Trial notes: a helical minibinder against a CENP-V/GFA domain protein

The target is a CENP-V/GFA domain-containing protein from Myxococcota, and the sequence used here may be only one domain of it. Proteins of this family typically hold zinc through cysteines.

Target sequence: MTTSLSGSCHCGNLSLELHIPAGVVPAARACQCSFCRGRRARWTSVPAGEVVLAVADSAALSRYRFGTRTADFLVCARCGGAIAVACELEGSLYAVVNVDCIAALRDRELDTAPSSFDGEDVDARLMRRQRSWTPARWRPR

The site mixes greasy, aromatic surface (Phe35, Trp43, Phe66, Phe73, Trp133) with a strongly basic patch (Arg29, Arg125, Arg128, Arg129) and a stretch of exposed backbone around Arg78, Cys79 and Gly80. Every structure and every verdict on binding below is computed; none is measured.

Starting binder: GDEDERRAENVLNAFVSFLGEFMDYELTPEVLERLERIKEEYKETGDFDKLMEDLADIGEELS

Modelled complex:
Amino acid sequence: MTTSLSGSCHCGNLSLELHIPAGVVPAARACQCSFCRGRRARWTSVPAGEVVLAVADSAALSRYRFGTRTADFLVCARCGGAIAVACELEGSLYAVVNVDCIAALRDRELDTAPSSFDGEDVDARLMRRQRSWTPARWRPR
Amino acid sequence: GDEDERRAENVLNAFVSFLGEFMDYELTPEVLERLERIKEEYKETGDFDKLMEDLADIGEELS
Repeated sequence: MTTSLSGSCHCGNLSLELHIPAGVVPAARACQCSFCRGRRARWTSVPAGEVVLAVADSAALSRYRFGTRTADFLVCARCGGAIAVACELEGSLYAVVNVDCIAALRDRELDTAPSSFDGEDVDARLMRRQRSWTPARWRPR
Repeated sequence: GDEDERRAENVLNAFVSFLGEFMDYELTPEVLERLERIKEEYKETGDFDKLMEDLADIGEELS
């Protein structure tokens, strides 16, 4: 049993459907630096869920890789709205989702990500950063 | 124009938020000033691809 939440960039060109298992409450992260204060994206991931990504006009989809070319920042060129950051690992796609694009979550107070991220003794499970993202797929054209 | 300003603000806000939360780095005043210059250039040119490429360059430098 799942809960499905819809989201989109500001103009609707990029959209997503986030499928959340029953009993799972999404956690979110938000940067509090002086640049981000007042106008910030919050990011969430649901490892046990799935996110389906879609684009209406692919010519207006900007996808740019960051760092070691492992993650695509998915932004609409029409409105500047980012819906997700996605990476492909071993043939599977994973994403973190911009909470601001999901109306049902946008104004909700969400718990922060587990504090084990900050200052924790990280072991072999450090690779879990990539696995803690949401399994993702593109909606077929 | 005002539309270009809004579009740049949306992108930069998401970009900086992602870097701060997932890349484990500190945004220095120098990087923040560079982001402002990238935004101003976009407002003058309307070149969204250049904006995204400049942001990607920052991401590469920080990773």

This binder has three helices. Helix 1 does most of the work: its Phe15 and Phe18 sit among the target's aromatic residues, Leu12 and Val16 face Phe35, and Arg7, Asn10 and Val11 run along the backbone near Gly80. Helix 2 adds Leu32 against Phe35, and helix 3 adds Phe48 and Met52 near Val75 and Tyr64. This design is the first running best.

Trial 1 makes the substitutions Leu12Lys + Val16Ala + Leu32Lys + Met52Pro. Due to this set, the interaction is predicted to be severely undermined, and the running best stays. In the running best, Leu12, Val16 and Leu32 cover the target's Phe35, while Met52 rests on Tyr64. The variant cannot be placed on the target with confidence, so no new contacts can be read. Charged lysines are probably poor replacements for greasy leucines here, though the set cannot be untangled.

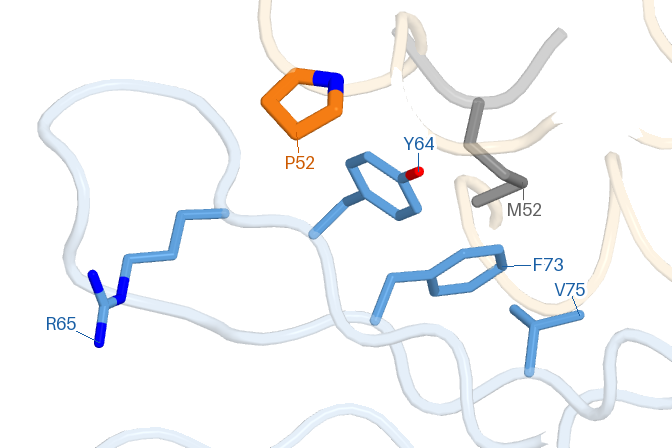
Close-up of the binder's Met52Pro laid onto the earlier design's pose, old side chain gray and new one orange, with the target's Tyr64, Arg65, Phe73 and Val75 in blue. The close-ups each come from a single predicted structure, whose polar contacts are dashed; the discussion ignores those that don't recur across predictions.

Trial 2 makes Gly20Ala + Glu21Gln + Phe22Glu + Glu53Arg. Following these substitutions, the target is predicted to be bound better than by the running best, and all of them are carried forward. On helix 1, Ala20 now touches Cys31, and Gln21 gives up Glu21's salt bridge with Arg29 for light contacts. Phe22 had lain against Arg29, Trp43 and Val96; Glu22 instead forms salt bridges with Arg128 and Arg129. On helix 3, Arg53 settles against Tyr64. An acid facing the target's basic patch is a plausible reason for the gain, but no edit is isolated.

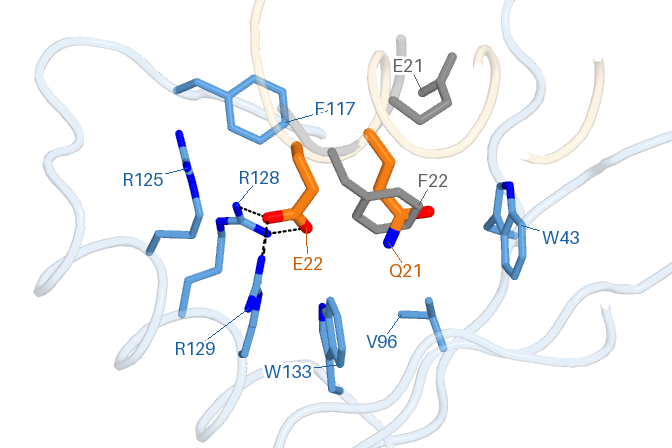
Close-up of the binder's Phe22Glu and Glu21Gln with the target's Trp43, Val96, Phe117, Arg125, Arg128, Arg129 and Trp133.

Trial 3 stays on helix 1 with Asn10Ala + Val11Gln + Gln21Met + Glu22Gly. The combined mutation is predicted to compromise affinity for the target heavily, and it is dropped. Before it, Val11 lies against Gly80 and Glu22 pairs with Arg128 and Arg129. Afterwards the binder has no trustworthy placement. Glycine removes the acid that faced the arginines, which may be part of the cause.

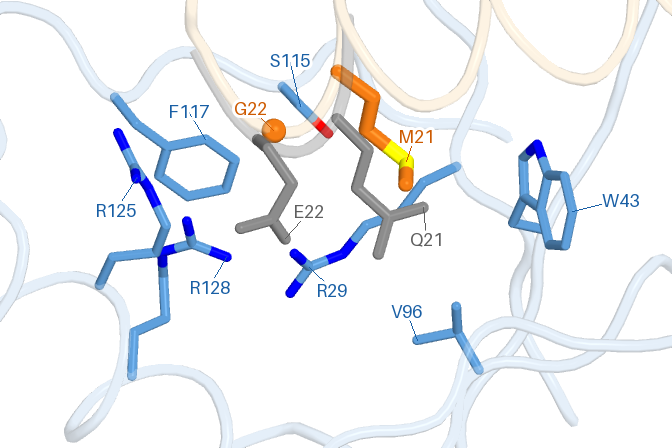
Close-up of the binder's Gln21Met and Glu22Gly with the target's Arg29, Trp43, Val96, Ser115, Phe117, Arg125 and Arg128.

Trial 4 makes Gln21Glu + Tyr25Asn + Leu35Lys + Glu36Gln. With these in place, the binder is predicted to underperform the running best by a wide margin, and they are dropped. Glu21 does gain contacts with Arg29, Ala30 and Cys31, including hydrogen bonds to the backbone of the last two. Residue 25, in the loop after helix 1, touches nothing steadily in either version. On helix 2, Lys35 now lies on Phe35, while Leu12 loses that same phenylalanine and Asn13 loses its hydrogen bonds to the backbone of Arg40 and Ala41. These losses may contribute, but the contacts do not fully explain so large a drop.

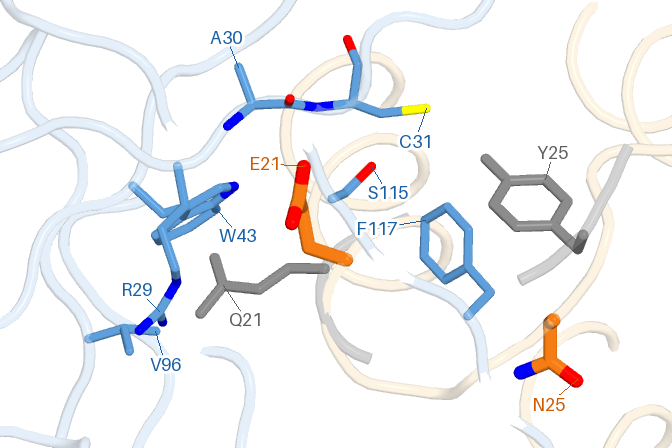
Close-up of the binder's Gln21Glu and Tyr25Asn with the target's Arg29, Ala30, Cys31, Trp43, Val96, Ser115 and Phe117.

Trial 5 makes Glu9Leu + Glu60Lys. Due to this pair, the interaction is predicted to be undermined, and the running best stays. On helix 1, Glu9 had a salt bridge with the target's Arg39; Leu9 has no steady contact. On helix 3, Glu60 had only light contacts around Gly67 and Arg69, and Lys60 now sits near Arg69. Like charges there probably repel, though the loss at position 9 may matter as much.

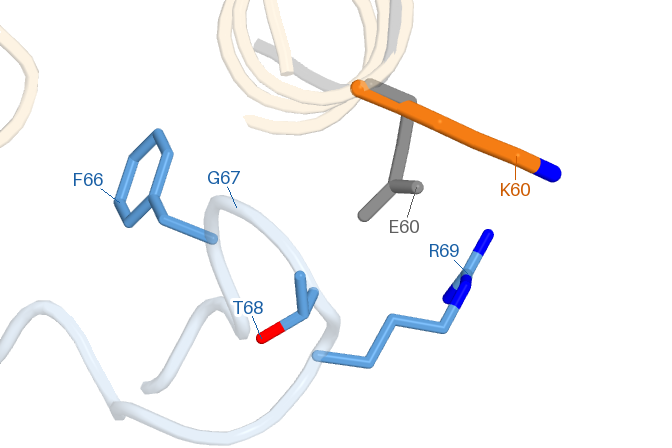
Close-up of the binder's Glu60Lys with the target's Phe66, Gly67, Thr68 and Arg69.

Trial 6 makes Ala14Phe + Phe15Leu in the middle of helix 1. Following these substitutions, the target is predicted to be bound worse than by the running best, so they are dropped. Phe14 spreads over Trp43, Phe73, Ala82, Ala84, Val85 and Asn98, and Leu15 keeps Phe15's partners, Phe66 and Phe73. Yet Asn13 loses its hydrogen bonds to the backbone of Arg40 and Ala41, and Met52 comes off Phe73. A likely reading is that the bulk of Phe14 disturbs its neighbors.

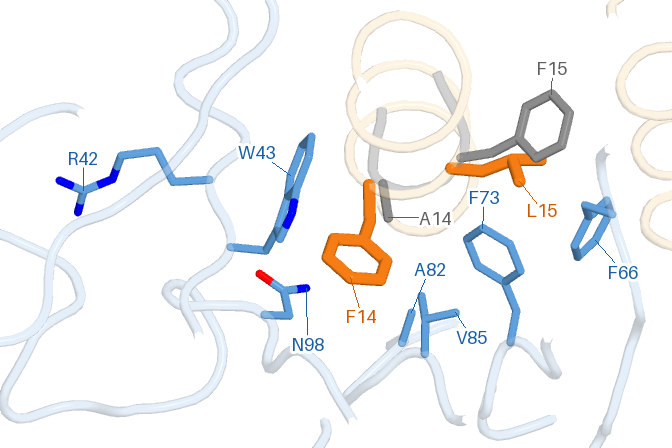
Close-up of the binder's Ala14Phe and Phe15Leu with the target's Arg42, Trp43, Phe66, Phe73, Ala82, Val85 and Asn98.

Trial 7 makes Glu9Met + Asp24Glu. The double mutation is predicted to compromise affinity for the target, and it is dropped. Met9 swaps the salt bridge with Arg39 for a slight touch on Phe35. In the loop after helix 1, Asp24 had rested on Phe117; Glu24 moves to Ser116 and forms a salt bridge with Arg29, but stays close to the like-charged Asp118. The new charge pair may simply not repay what is lost.

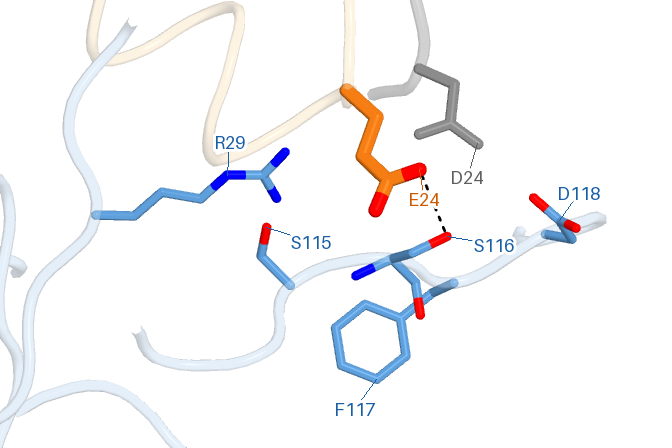
Close-up of the binder's Asp24Glu with the target's Arg29, Ser115, Ser116, Phe117 and Asp118.

Trial 8 makes Phe18Leu + Leu27Asn. With both in place, the binder is predicted to underperform the running best, which is kept. Phe18, on helix 1, fills the space between Trp43, Val85, Val96 and Trp133. Leu18 holds Trp43 and Val85 and reaches Phe66 and Phe73, but loses Val96 and Trp133. Asn27, in the loop, rests on Cys33. The smaller, non-aromatic leucine probably fills this aromatic pocket less well.

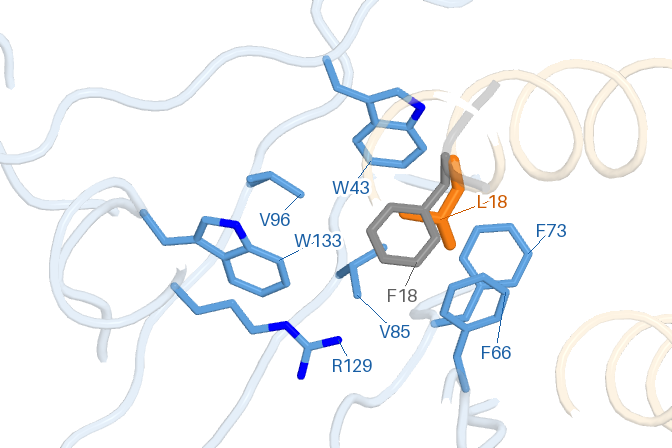
Close-up of the binder's Phe18Leu with the target's Trp43, Phe66, Phe73, Val85, Val96, Arg129 and Trp133.

Trial 9 makes Val16Trp + Asp24Tyr + Tyr25Trp + Leu32Phe. Due to this set, the interaction is predicted to be severely undermined, and nothing is carried forward. Trp16 keeps Val16's contacts with Phe35 and Cys36. Tyr24 loses Phe117 and only grazes Ser116, residue 25 remains without a steady contact, and Phe32 loses Phe35. Glu9 also loses Arg39. Too much added bulk is a reasonable suspicion, but no single aromatic can be blamed.

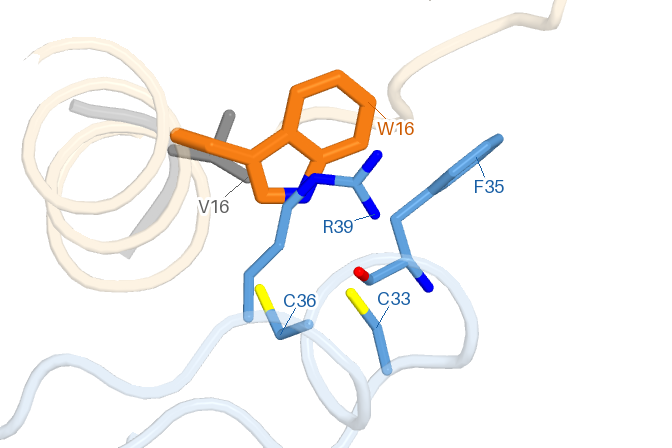
Close-up of the binder's Val16Trp with the target's Cys33, Phe35, Cys36 and Arg39.

Trial 10 makes Arg7Lys + Leu27Ile. Following this pair, the target is predicted to be bound better than by the running best, and both are carried forward. Arg7, near the start of helix 1, had rested on Cys79 and Gly80; Lys7 keeps those, adds Arg78, and hydrogen-bonds to the backbone of Ala77 and Arg78. Ile27 loses Leu27's light contacts with Cys33 and Phe35. The slimmer lysine may suit this exposed backbone better.

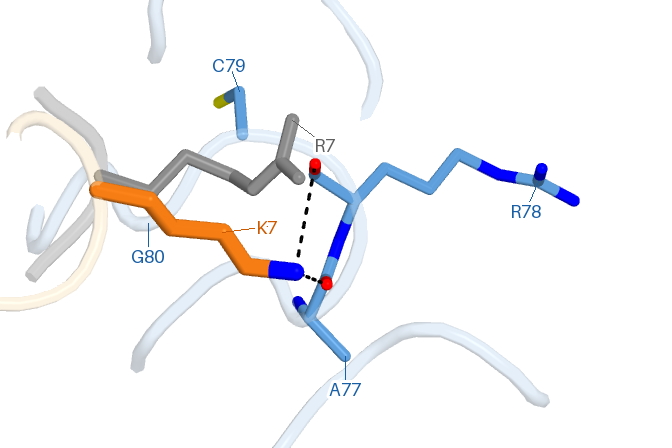
Close-up of the binder's Arg7Lys with the target's Ala77, Arg78, Cys79 and Gly80.

Trial 11 makes Val11Ile + Glu22Thr + Gly59Met + Glu60Leu. The combined mutation is predicted to spare affinity for the target, leaving it about the same, and the running best stays. Ile11 keeps Gly80 and adds Val75. Glu22 had a salt bridge with Arg128 and a hydrogen bond to Trp133; Thr22 rests on Val96 and Trp133 instead. On helix 3, Met59 lies on Phe66 and Leu60 on Gly67. The added greasy contacts may offset the missing acid.

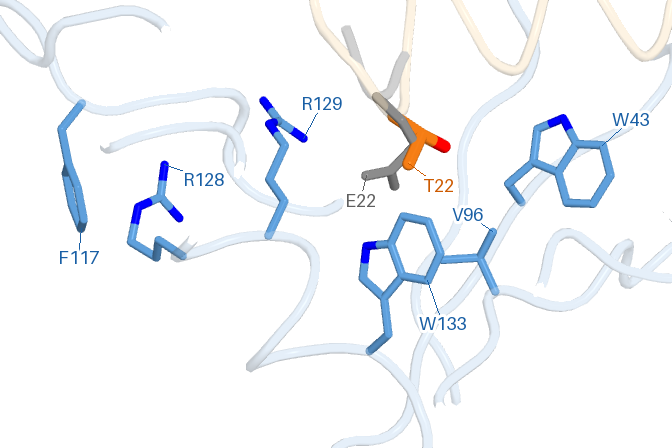
Close-up of the binder's Glu22Thr with the target's Trp43, Val96, Phe117, Arg128, Arg129 and Trp133.

Trial 12 makes Glu9Met + Ala20Thr + Gly59Asn + Ser63Glu. With these in place, the binder is predicted to match the running best, roughly, and they are not carried forward. Met9 loses Arg39 but rests on Phe35, and Thr20 keeps Cys31. Near the end of the chain, Asn59 lies on Phe66 and hydrogen-bonds to the backbone of Gly67, while Glu63 does the same to that of Thr68. Glu60 gains a salt bridge with Arg69. These polar contacts may make up for the loss at position 9.

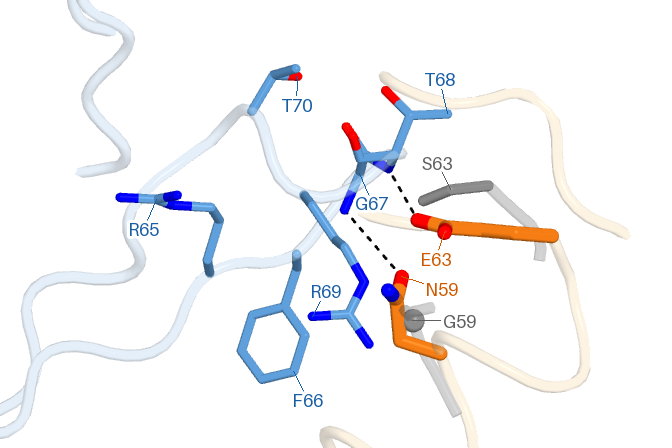
Close-up of the binder's Ser63Glu and Gly59Asn with the target's Arg65, Phe66, Gly67, Thr68, Arg69 and Thr70.

Trial 13 makes Glu22Lys + Met52Phe. Due to this pair, the interaction is predicted to be severely undermined, and the running best stays. Lys22 rests on Trp43 and Val96 and hydrogen-bonds to Ser45, but the salt bridge with Arg128 is gone. On helix 3, Phe52 keeps Tyr64 and Val75 and adds Ser62. A positive charge facing the target's arginines is the likeliest problem, though Phe52 cannot be cleared.

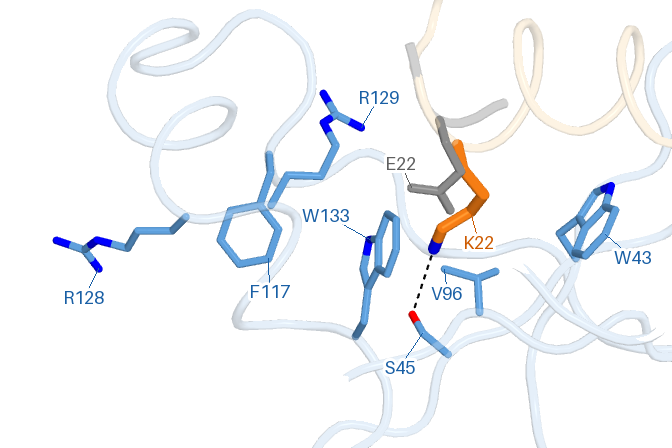
Close-up of the binder's Glu22Lys with the target's Trp43, Ser45, Val96, Phe117, Arg128, Arg129 and Trp133.

Trial 14 makes Leu12Ile + Asn13Asp + Ala14Phe + Gly59Leu. Following these substitutions, the target is predicted to be bound far worse than by the running best, and they are dropped. Ile12 loses Phe35. Asp13 gives up Asn13's hydrogen bonds to the backbone of Arg40 and Ala41. Phe14 again covers Phe73, Ala82, Ala84, Val85 and Asn98, but loses Ala14's backbone hydrogen bond to Trp43; Leu59 rests on Phe66. Crowding by Phe14 may again be involved, alongside the losses beside it.

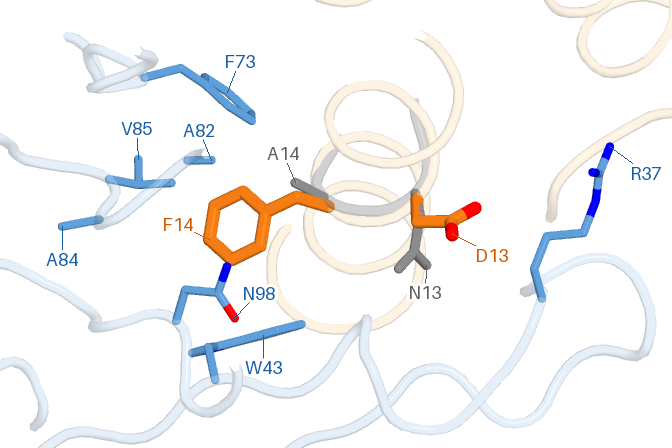
Close-up of the binder's Ala14Phe and Asn13Asp with the target's Arg37, Trp43, Phe73, Ala82, Ala84, Val85 and Asn98.

Trial 15 makes Asp4Pro + Lys7Arg + Gln21Glu + Glu22Phe, all on helix 1. The combined mutation is predicted to compromise affinity for the target, and it is dropped. Residue 4 has no steady contact either way. Arg7 trades Lys7's hydrogen bonds to the backbone of Ala77 and Arg78 for one to that of Cys79. Glu21 rests on Arg29, Ala30 and Cys31, and Phe22 on Arg29, Trp43 and Val96. Losing the acid that paired with Arg128 may be part of the cost.

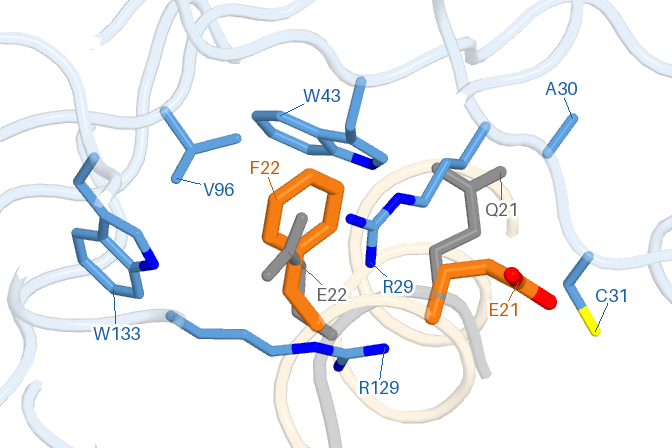
Close-up of the binder's Glu22Phe and Gln21Glu with the target's Arg29, Ala30, Cys31, Trp43, Val96, Arg129 and Trp133.

Trial 16 makes Asn10Arg + Ser17Ala on helix 1. With both in place, the binder is predicted to outperform the running best, and both are carried forward. Asn10 only brushed Cys79 and Gly80; Arg10 lies on His10 and Gly80 and hydrogen-bonds to His10 and to the backbone of Cys79. Ala17 gives up Ser17's hydrogen bond to Trp43 and rests on Ala41. The longer arginine's extra reach probably helps, though the pair was not separated.

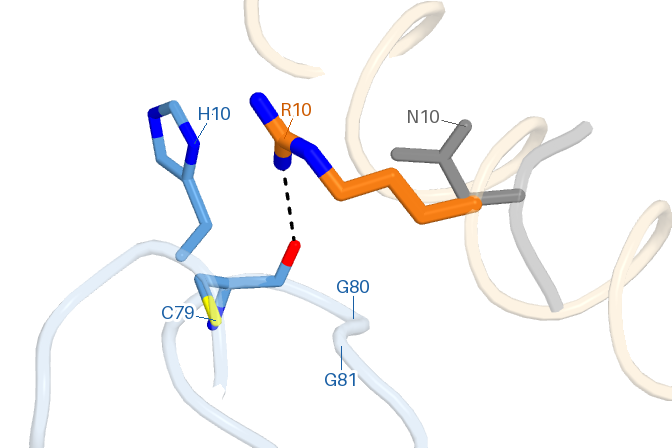
Close-up of the binder's Asn10Arg with the target's His10, Cys79, Gly80 and Gly81.

Trial 17 makes Ala17Leu + Ala20Lys + Glu22His + Met23Gln, again on helix 1. Due to this set, the interaction is predicted to be severely undermined, and the running best stays. Leu17 spreads onto Phe35, Cys36, Arg39 and Ala41, Lys20 lies along Cys31, Cys33 and Cys36, and Gln23 adds a hydrogen bond to Arg129. His22 rests on Arg29, Trp43 and Val96 but loses Glu22's salt bridges with Arg29 and Arg128, a plausible part of the harm. Val11 also loses its backbone pairing with Gly80.

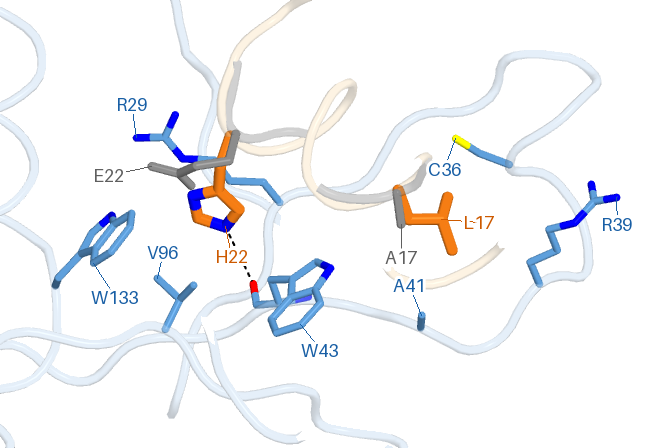
Close-up of the binder's Glu22His and Ala17Leu with the target's Arg29, Cys36, Arg39, Ala41, Trp43, Val96 and Trp133.

The overall best is therefore the design from trial 16, which carries the substitutions of trials 2, 10 and 16 and is predicted to bind far better than the starting design.

Final binder: GDEDERKAERVLNAFVAFLAQEMDYEITPEVLERLERIKEEYKETGDFDKLMRDLADIGEELS

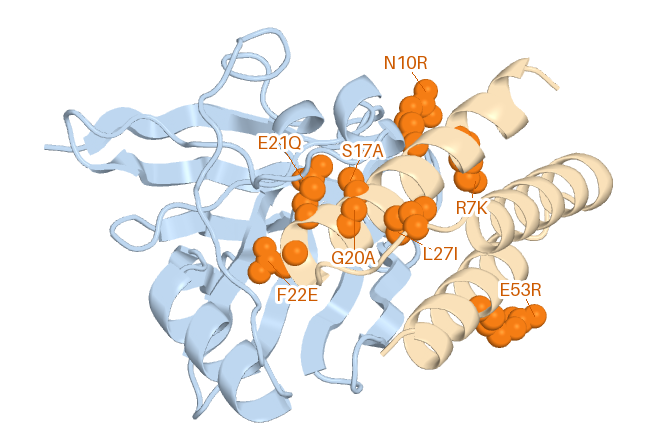
The whole final complex, with the target in pale blue, the binder in pale orange, and the side chains that differ from the start as orange spheres.

Taken together, the predictions favor a binder whose first helix carries most of the interface. Position 22 gives the most consistent lesson: glutamate suits the basic patch of Arg29 and Arg128, while glycine, lysine, histidine and phenylalanine all appear in losing sets, and threonine only held level alongside other changes. Position 18 favors a large aromatic among Trp43, Phe73, Val96 and Trp133. Position 14 favors a small residue, since phenylalanine lost in both sets that included it, and alanine at 17 also looks safer than leucine. Positions 12, 16 and 32 seem to want medium-sized greasy side chains against Phe35, not lysine or bulky aromatics, though those edits always came in groups. Lysine at 7 and arginine at 10 suit the backbone around Arg78 and Cys79, so positive charge is welcome there but best kept away from the target's arginines, at 22 and probably at 60. Glutamate at 9 is useful but perhaps replaceable, and position 59 tolerates several side chains. Proline at 52, within helix 3, is best avoided as a precaution.